# A nanobody against ribosome hibernation promoting factor

An arginine on one helix of ribosome hibernation promoting factor, here from an FCB group bacterium, offers a positive charge at one end of the site this nanobody (VHH) covers. Toward the other end lie a tyrosine, a phenylalanine and several acidic side chains. All structures and binding effects described here are computed, and none has been measured.

Target sequence, possibly a single domain: MNINITSRHFRADEALKSYAETKISRLGKFFDGVVNCDVIFSPDHSKSNGSHKLVEIKLAVYNKILTAQETTDDYFKGIDKAVDKLEMQLKKFKEKLHHE

Starting nanobody: DVQLVESGGGSVQAGGSLRLSCAASGKNFEILFMGWFRQAPGKEREGVAAGIPDDGSTYYADSVKGRFTVSLDNAENTVYLQMNSLKPEDTALYYCAARAALSTSSGRRKFKTYWGQGTQVTVSS

Backbone model:
């Protein structure tokens, strides 16, 4: 699985990038049909509640794109939430493949 | 606050092995992530290997896969890096970093990333 990480309007540190890679690598081991993953970190100033850190993850699985996004106060927390959503989507996708 | 202390660096000949350790110490914290990073002179710091205590997930850079092994001792808040089949290009200052959750008296949790001071690894041909 290829993992591409982009940070917009700031420079993501190596610990944040490594955390994302570690969490996302688990998805690839769970489901071997995952080909590519794009991760975007960006500020999100549209919310007034202090949740200004958007994480968007797009996962290429066979011929489909699965996406999740989370805006939180911490990019690490956003990764956790987005990966959890993708894991749920992957489980559902995997069940459909085994359903006749 | 949390402090990270690396140890185990040193000099070895190519083909040799070293084992790095990094221990987290402090009060009222939980480790969420620990990883190893390295920086050679004139190069950018890069991720080497990492682990997540909660689910046992690990990650390795392509350049070290099959040669390096990361492991975590959750009871001791310690991460290890077993480095085998060392090459001169592995020469670098090796840092550990950790993401920790800090407990406060109010019950709220605070999250912060900590970096160690680094330990030198030198591999001679």
């Amino acid at each position: 699985m290829n993992i591409n990480i982009t940070s917009r309007h700031f420079r993501a540190d190596e610990a944040l990038k490594s955390y994302a890679e570690t969490k996302i690598s688990r998805l690839g081991k769970f489901f071997d049909g995952v080909v590519n993953c794009d991760v975007i970190f960006s500020p999100d100033h549209s919310k007034s509640n202090g949740s200004h850190k958007l994480v968007e993850i797009k996962l290429a699985v066979y011929n489909k794109i699965l996406t999740a996004q989370e805006t939180t106060d911490d990019y690490f927390k956003g990764i956790d939430k987005a990966v959890d959503k993708l894991e749920m989507q992957l489980k559902k996708f995997k069940e459909k493949l085994h359903h006749e | 606050d949390v402090q990270l202390v690396e140890s185990g660096g040193g000099s070895v000949q190519a083909g040799g092995s070293l084992r790095l350790s990094c221990a987290a110490s402090g009060k009222n914290f939980e480790i969420l992530f620990m990883g190893w990073f390295r920086q050679a002179p004139g190069k950018e710091r890069e991720g080497v290997a990492a682990g997540i205590p909660d689910d046992g997930s690990t990650y390795y850079a392509d350049s070290v896969k099959g040669r390096f092994t990361v492991s975590l001792d959750n009871a001791e808040n310690t991460v290890y890096l077993q480095m085998n089949s060392l090459k001169p290009e592995d020469t670098a200052l090796y840092y550990c970093a950790a993401r920790a959750a800090l407990s406060t008296s109010s019950g709220r949790r605070k999250f912060k990333t900590y970096w160690g001071q680094g330990t030198q690894v030198t591999v001679s041909s």

Numbering is sequential along each chain and follows no antibody scheme. Initially, the binder's CDR2 lies along the helix: Asp55 pairs with target Arg26, while Ile52 and Tyr59 rest on the preceding turns. Phe33 in CDR1 packs against target Ser18 and Tyr19, and Arg99 in CDR3 reaches target Asp74 and Phe76. Framework residues Phe37, Arg45 and Trp115 cover the area around target Glu14 and Ala15. Every swap is in the binder, and each trial is built on and compared with the running best.

## Binder position 52 and the target helix

Trial 1 swaps Ile52 to Leu, and the design is predicted to bind better. Isoleucine touches target Tyr19, Thr22 and Lys23, whereas leucine gives up Tyr19 and reaches Arg26. Binder Asp54 also gains a salt bridge to Arg26, and binder Arg45 packs against target Glu14. Branching farther from the backbone may let leucine fit better against the nonpolar stems of the target's lysine and arginine. Leu52 is carried forward.

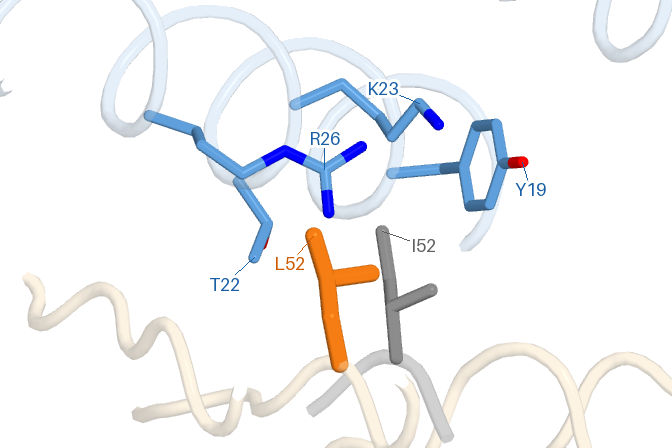
Ile52 to Leu beside target Tyr19, Thr22, Lys23 and Arg26, with the old side chain gray, the new one orange and target residues blue. Each close-up shows one of several predicted models, with close polar atoms joined by dashes; only those that persist from model to model count as bonds in the text.

Trial 2 takes Leu52 to Gly, and predicted binding is far weaker. The variant has no reliable docked position. Glycine removes the side chain that covers target Thr22, Lys23 and Arg26, which probably leaves a gap and may loosen the loop.

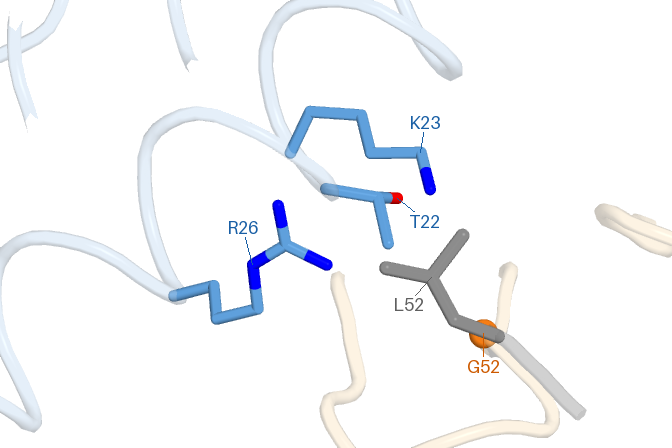
Leu52 to Gly, with target Thr22, Lys23 and Arg26.

With Leu52 to Glu in trial 3, predicted affinity is much lower, and the complex cannot be modelled with confidence. An acid might seem suited to target Lys23 and Arg26, but leucine's role here is packing. A carboxylate pressed against their carbon stems would probably shed water without enough compensation.

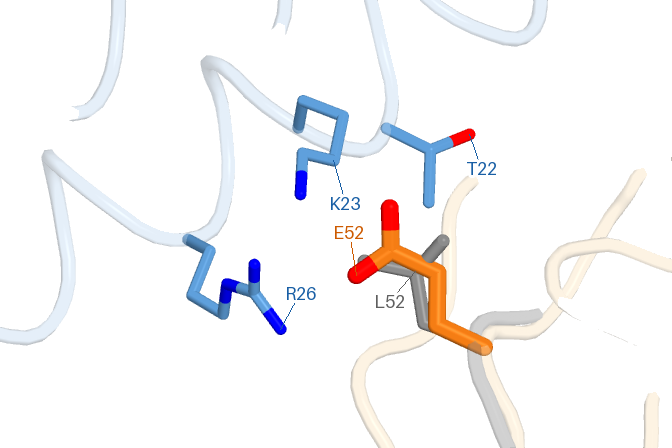
Leu52 to Glu, overlaid on the earlier pose beside target Thr22, Lys23 and Arg26.

Trial 4, Leu52 to Phe, is predicted to bind far worse. No dependable binding mode emerges, although the side chain remains hydrophobic. The rigid ring may be too bulky for the space, and the variants together suggest a need for a medium-sized aliphatic residue.

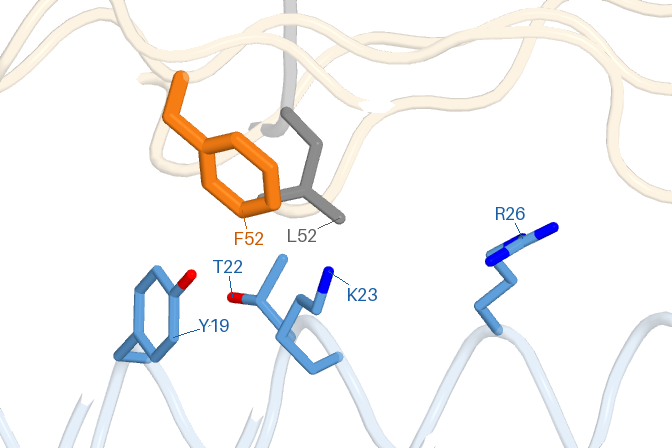
Leu52 to Phe, with target Tyr19, Thr22, Lys23 and Arg26.

## CDR2 and its surroundings

Trial 5 combines Leu52 to Phe, Asp55 to Phe and Thr113 to Tyr, and predicted binding is much weaker. The binder's placement becomes uncertain. Phe52 is already damaging alone, so the trial says little about losing Asp55's salt bridge to target Arg26 or enlarging Thr113, which only grazes target Ala15 and Phe76.

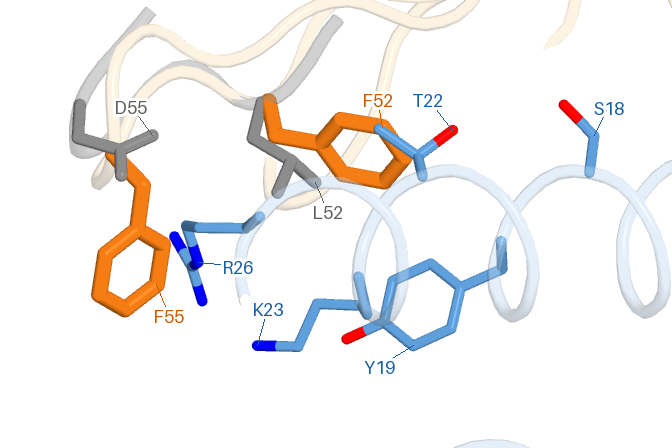
Leu52 to Phe and Asp55 to Phe, overlaid on the earlier pose near target Ser18, Tyr19, Thr22, Lys23 and Arg26.

In trial 6, Phe33 to Arg, Tyr59 to Phe and Thr113 to Asn together give far lower predicted affinity, with no convincing complex. Arginine puts a charge where a ring packs against target Ser18 and Tyr19. Phe59 lacks the hydroxyl with which tyrosine can hydrogen-bond to target Glu21. Either could matter, but no swap is isolated.

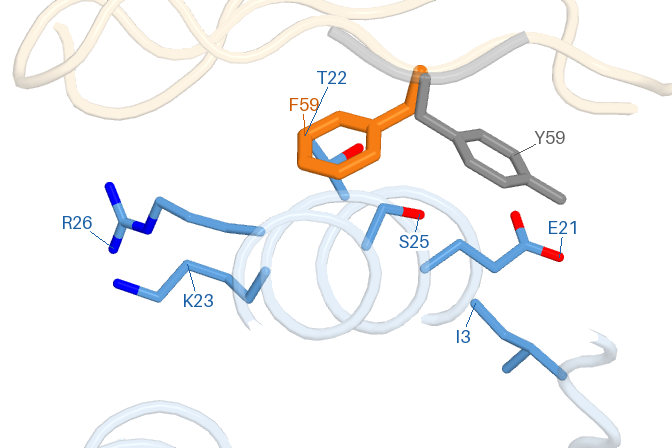
Tyr59 to Phe, overlaid on the earlier pose near target Glu21, Thr22, Lys23, Ser25 and Arg26.

Trial 7 changes Asp55 to Val, and the nanobody is predicted to bind much worse. It no longer docks in a well-defined way. Aspartate both packs against target Arg26 and pairs with its charge. Valine cannot form that salt bridge, and its branching may also disturb the loop.

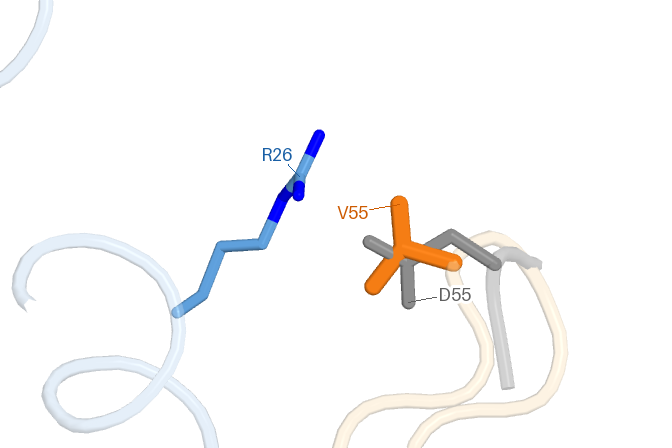
Asp55 to Val, with target Arg26.

## CDR3 near target Phe76, CDR2 near target Arg26

For trial 8, Arg99 to Tyr, predicted binding is stronger. Arginine forms a salt bridge with target Asp74 and packs against Phe76. Tyrosine holds Asp74 through a hydrogen bond, keeps Phe76 and adds target Tyr19, while binder Tyr59 gains contact with target Ser25. A ring with a polar tip seems well matched to aromatic neighbours beside an acid. Tyr99 joins the running best.

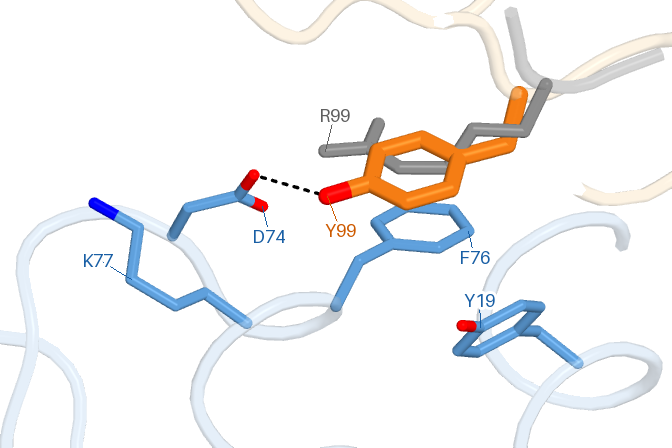
Arg99 to Tyr, with target Tyr19, Asp74, Phe76 and Lys77.

Trial 9 swaps Asp54 to Gln, and predicted affinity drops sharply. The model yields no trustworthy arrangement of the two chains. Glutamine is still polar, but it is longer and neutral, so losing the salt bridge to target Arg26 is a plausible cause.

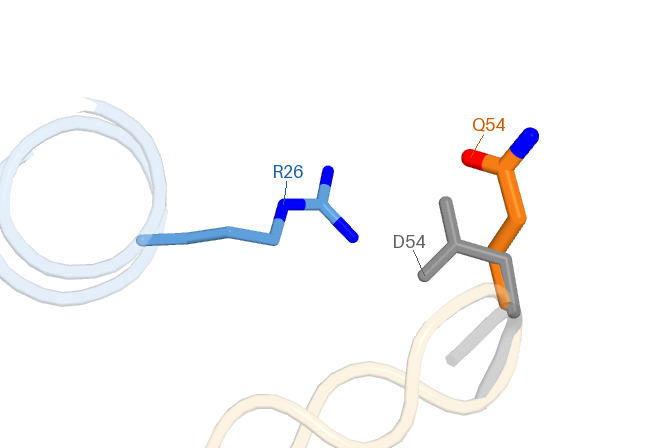
Asp54 to Gln, overlaid on the earlier pose beside target Arg26.

Tyr99 to Asp, in trial 10, makes predicted binding far weaker and leaves the docking unresolved. Aspartate has no ring to lay against target Tyr19 and Phe76. It also brings a negative charge toward target Asp74, where both arginine and tyrosine can donate a hydrogen bond.

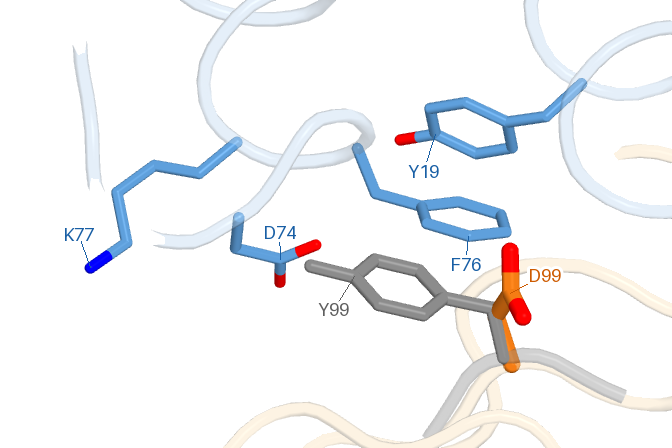
Tyr99 to Asp, overlaid on the earlier pose near target Tyr19, Asp74, Phe76 and Lys77.

Trial 11 takes Thr113 to Leu, and predicted affinity is about the same. Leucine packs against target Ala15 and Phe76, which threonine only brushes. However, binder Arg45 loses both its packing and its salt bridge with target Glu14, so gain and loss may cancel. The running best keeps Thr113.

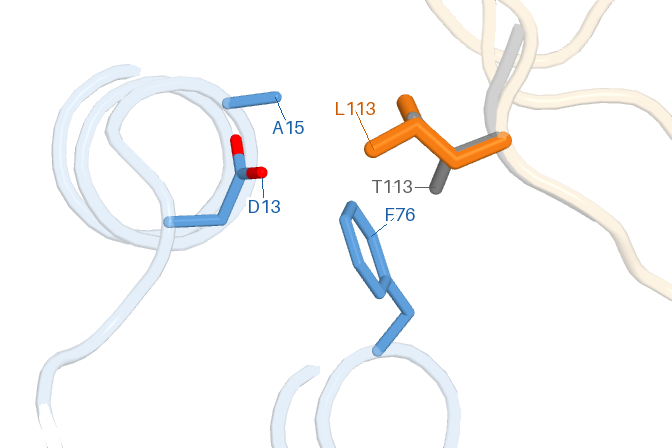
Thr113 to Leu, with target Asp13, Ala15 and Phe76.

Trial 12 brings together Phe33 to Leu, Tyr59 to Glu and Phe111 to Val, and is predicted to bind far worse. No clear complex forms in the model. The swaps remove rings from target Ser18 and Tyr19, from Glu21, Thr22 and Ser25, and from a faint contact with Asp74, respectively. Glu59 may also repel target Glu21, but the effects cannot be separated.

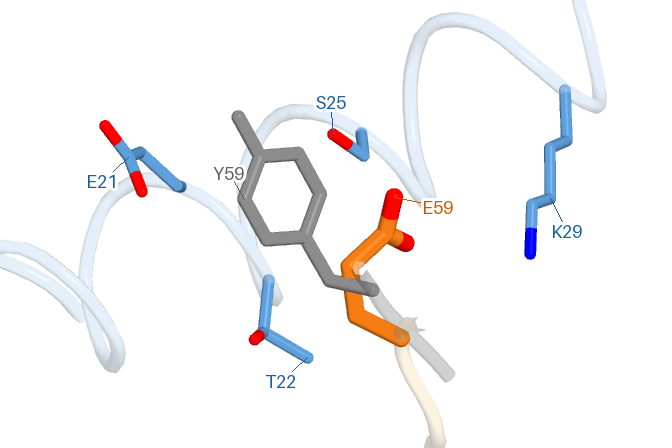
Tyr59 to Glu, with target Glu21, Thr22, Ser25 and Lys29.

With Asp55 to Glu in trial 13, predicted binding is much weaker. The longer acid bridges to both target Lys23 and Arg26, but binder Asp54 and Leu52 lose hold of Arg26, and Leu52 shifts toward target Tyr19. Farther away, binder Trp115 gains packing on target Glu14 as Arg45 loses it. The extra methylene appears to upset the arrangement around Arg26, suggesting that length matters here as well as charge.

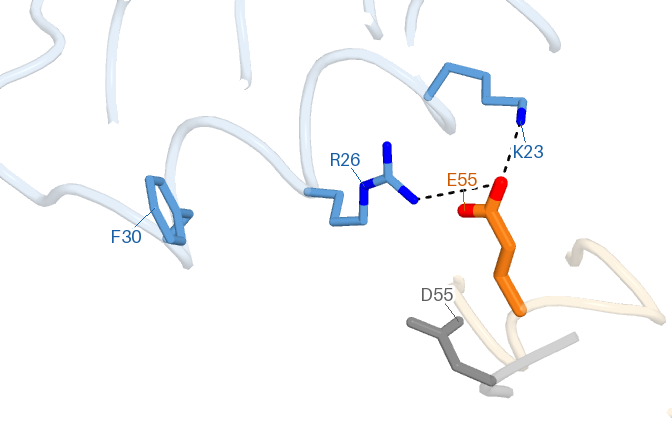
Asp55 to Glu, with target Lys23, Arg26 and Phe30.

## Across the CDR loops

Trial 14 combines Phe33 to Arg, Tyr99 to Arg and Phe111 to Lys, and predicted affinity is far lower. The binder finds no convincing position. Positive charges replace the rings that pack against target Tyr19, along with the ring skimming target Asp74. Arg99 is compatible with docking in earlier designs, so the reversion alone probably does not explain the result.

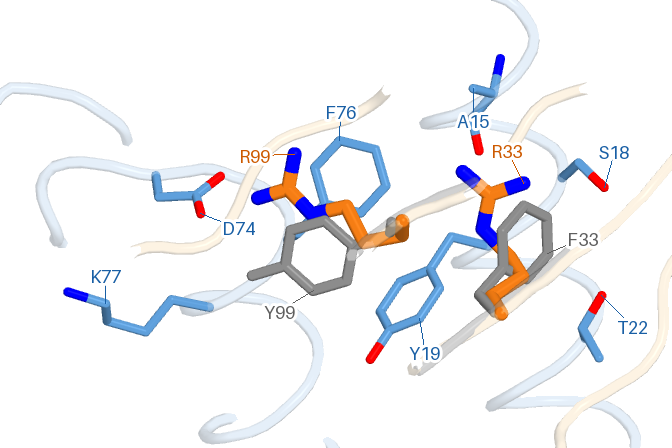
Tyr99 to Arg and Phe33 to Arg, overlaid on the earlier pose near target Ala15, Ser18, Tyr19, Thr22, Asp74, Phe76 and Lys77.

In trial 15, Leu52 to Gly, Tyr99 to Leu and Thr113 to Arg yield a design predicted to bind much worse, with an uncertain binding mode. Gly52 is costly by itself and could account for this. Leu99 also cannot hydrogen-bond to target Asp74, and Arg113 puts a charge near target Ala15 and Phe76, but their own effects remain unknown.

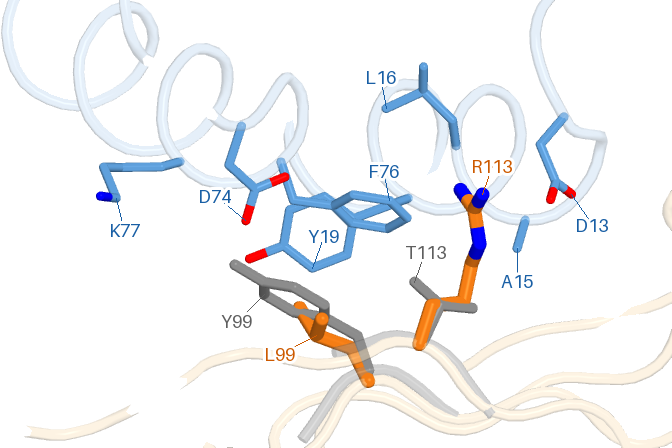
Tyr99 to Leu and Thr113 to Arg, overlaid on the earlier pose near target Asp13, Ala15, Tyr19, Asp74 and Phe76.

Trial 16 swaps Asp54 to Tyr, and predicted binding weakens greatly. An aromatic ring can stack against arginine, yet no credible complex results. Like glutamine, tyrosine is larger than aspartate and uncharged, supporting the inference that target Arg26 favors a small acid here.

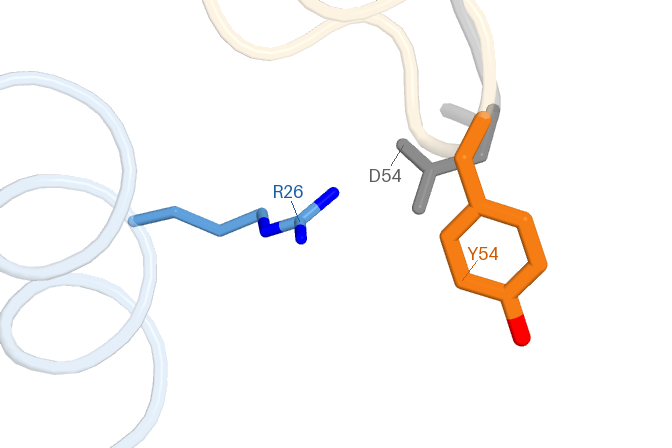
Asp54 to Tyr, overlaid on the earlier pose beside target Arg26.

For Thr113 to Glu, trial 17, predicted affinity is much lower, and the docking is unreliable. Threonine's faint contacts with target Ala15 and Phe76 hardly explain so large a loss. More likely, the new charge is unwelcome on a nonpolar patch that accepts leucine and lies near target Asp13.

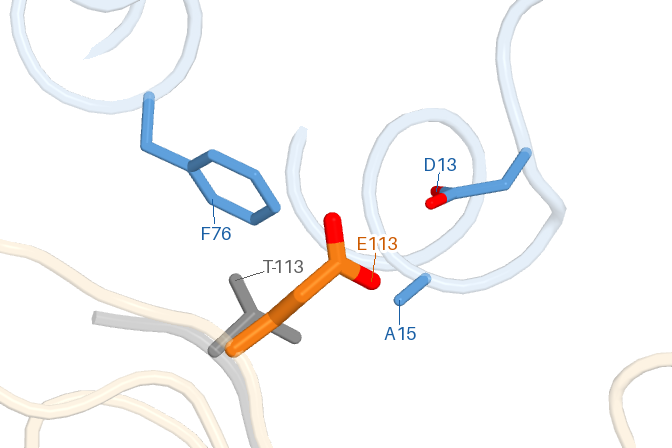
Thr113 to Glu, with target Asp13, Ala15 and Phe76.

Trial 18 combines Ser57 to Tyr, Ser106 to Gly and Thr113 to Leu, and the design is predicted to bind better. Ser57 touches only target Arg26. Tyrosine spreads across target Thr22, Ser25, Arg26 and Lys29, and hydrogen-bonds to both the side chain and backbone of Ser25. Position 106 has no lasting target contact before or after, and Leu113 again packs against target Ala15 and Phe76. Since Leu113 alone changes little, Tyr57 is the likeliest contributor, though no variant isolates it. All three swaps are kept.

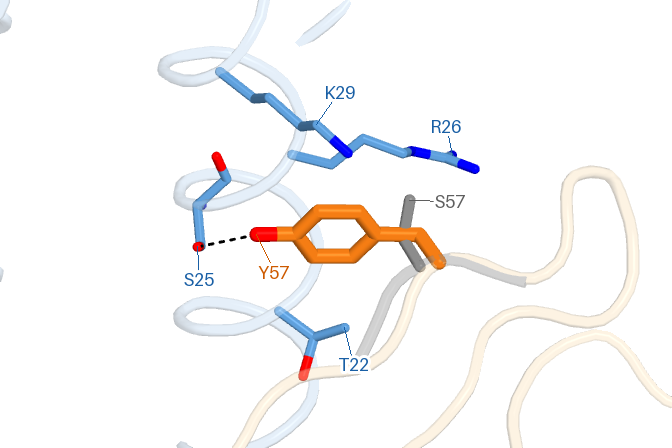
Ser57 to Tyr, with target Thr22, Ser25, Arg26 and Lys29.

## The whole interface

The best design overall comes from trial 18 and carries Leu52, Tyr57, Tyr99, Gly106 and Leu113. Its interface is modelled with confidence, and its predicted binding is far stronger than that of the starting nanobody.

Final nanobody: DVQLVESGGGSVQAGGSLRLSCAASGKNFEILFMGWFRQAPGKEREGVAAGLPDDGYTYYADSVKGRFTVSLDNAENTVYLQMNSLKPEDTALYYCAAYAALSTSGGRRKFKLYWGQGTQVTVSS

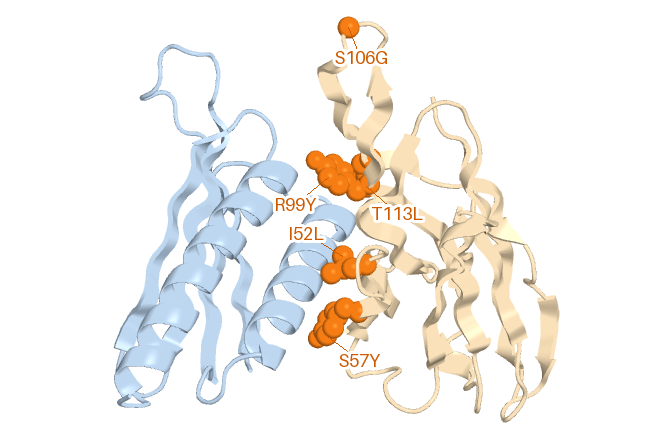
The final complex, with the target pale blue, the binder pale orange and side chains that differ from the start as orange spheres.

## What the target wants from a binder

Around target Arg26, the predictions favor short acids at binder positions 54 and 55, with leucine at 52 packing against target Thr22, Lys23 and Arg26. Tyrosines at binder positions 57 and 59 cover the adjoining helix surface, although the evidence for both comes from combined swaps.

At target Tyr19, Phe76 and Asp74, the predictions favor tyrosine at binder position 99, offering ring packing and a hydrogen bond together. Binder Phe33 also packs against Tyr19, but is never swapped alone. Binder position 113 accepts threonine or leucine. The unchanged framework completes the modelled interface: Phe37 and Trp115 cover target Ala15, while Arg45 and Glu44 pair with target Glu14 and Arg11, respectively.

The predictions disfavor glycine, phenylalanine or glutamate at binder position 52, neutral replacements for Asp54 or Asp55, a longer acid at 55, and acids at 99 or 113. They reward added contact most clearly when it preserves the existing arrangement around target Arg26.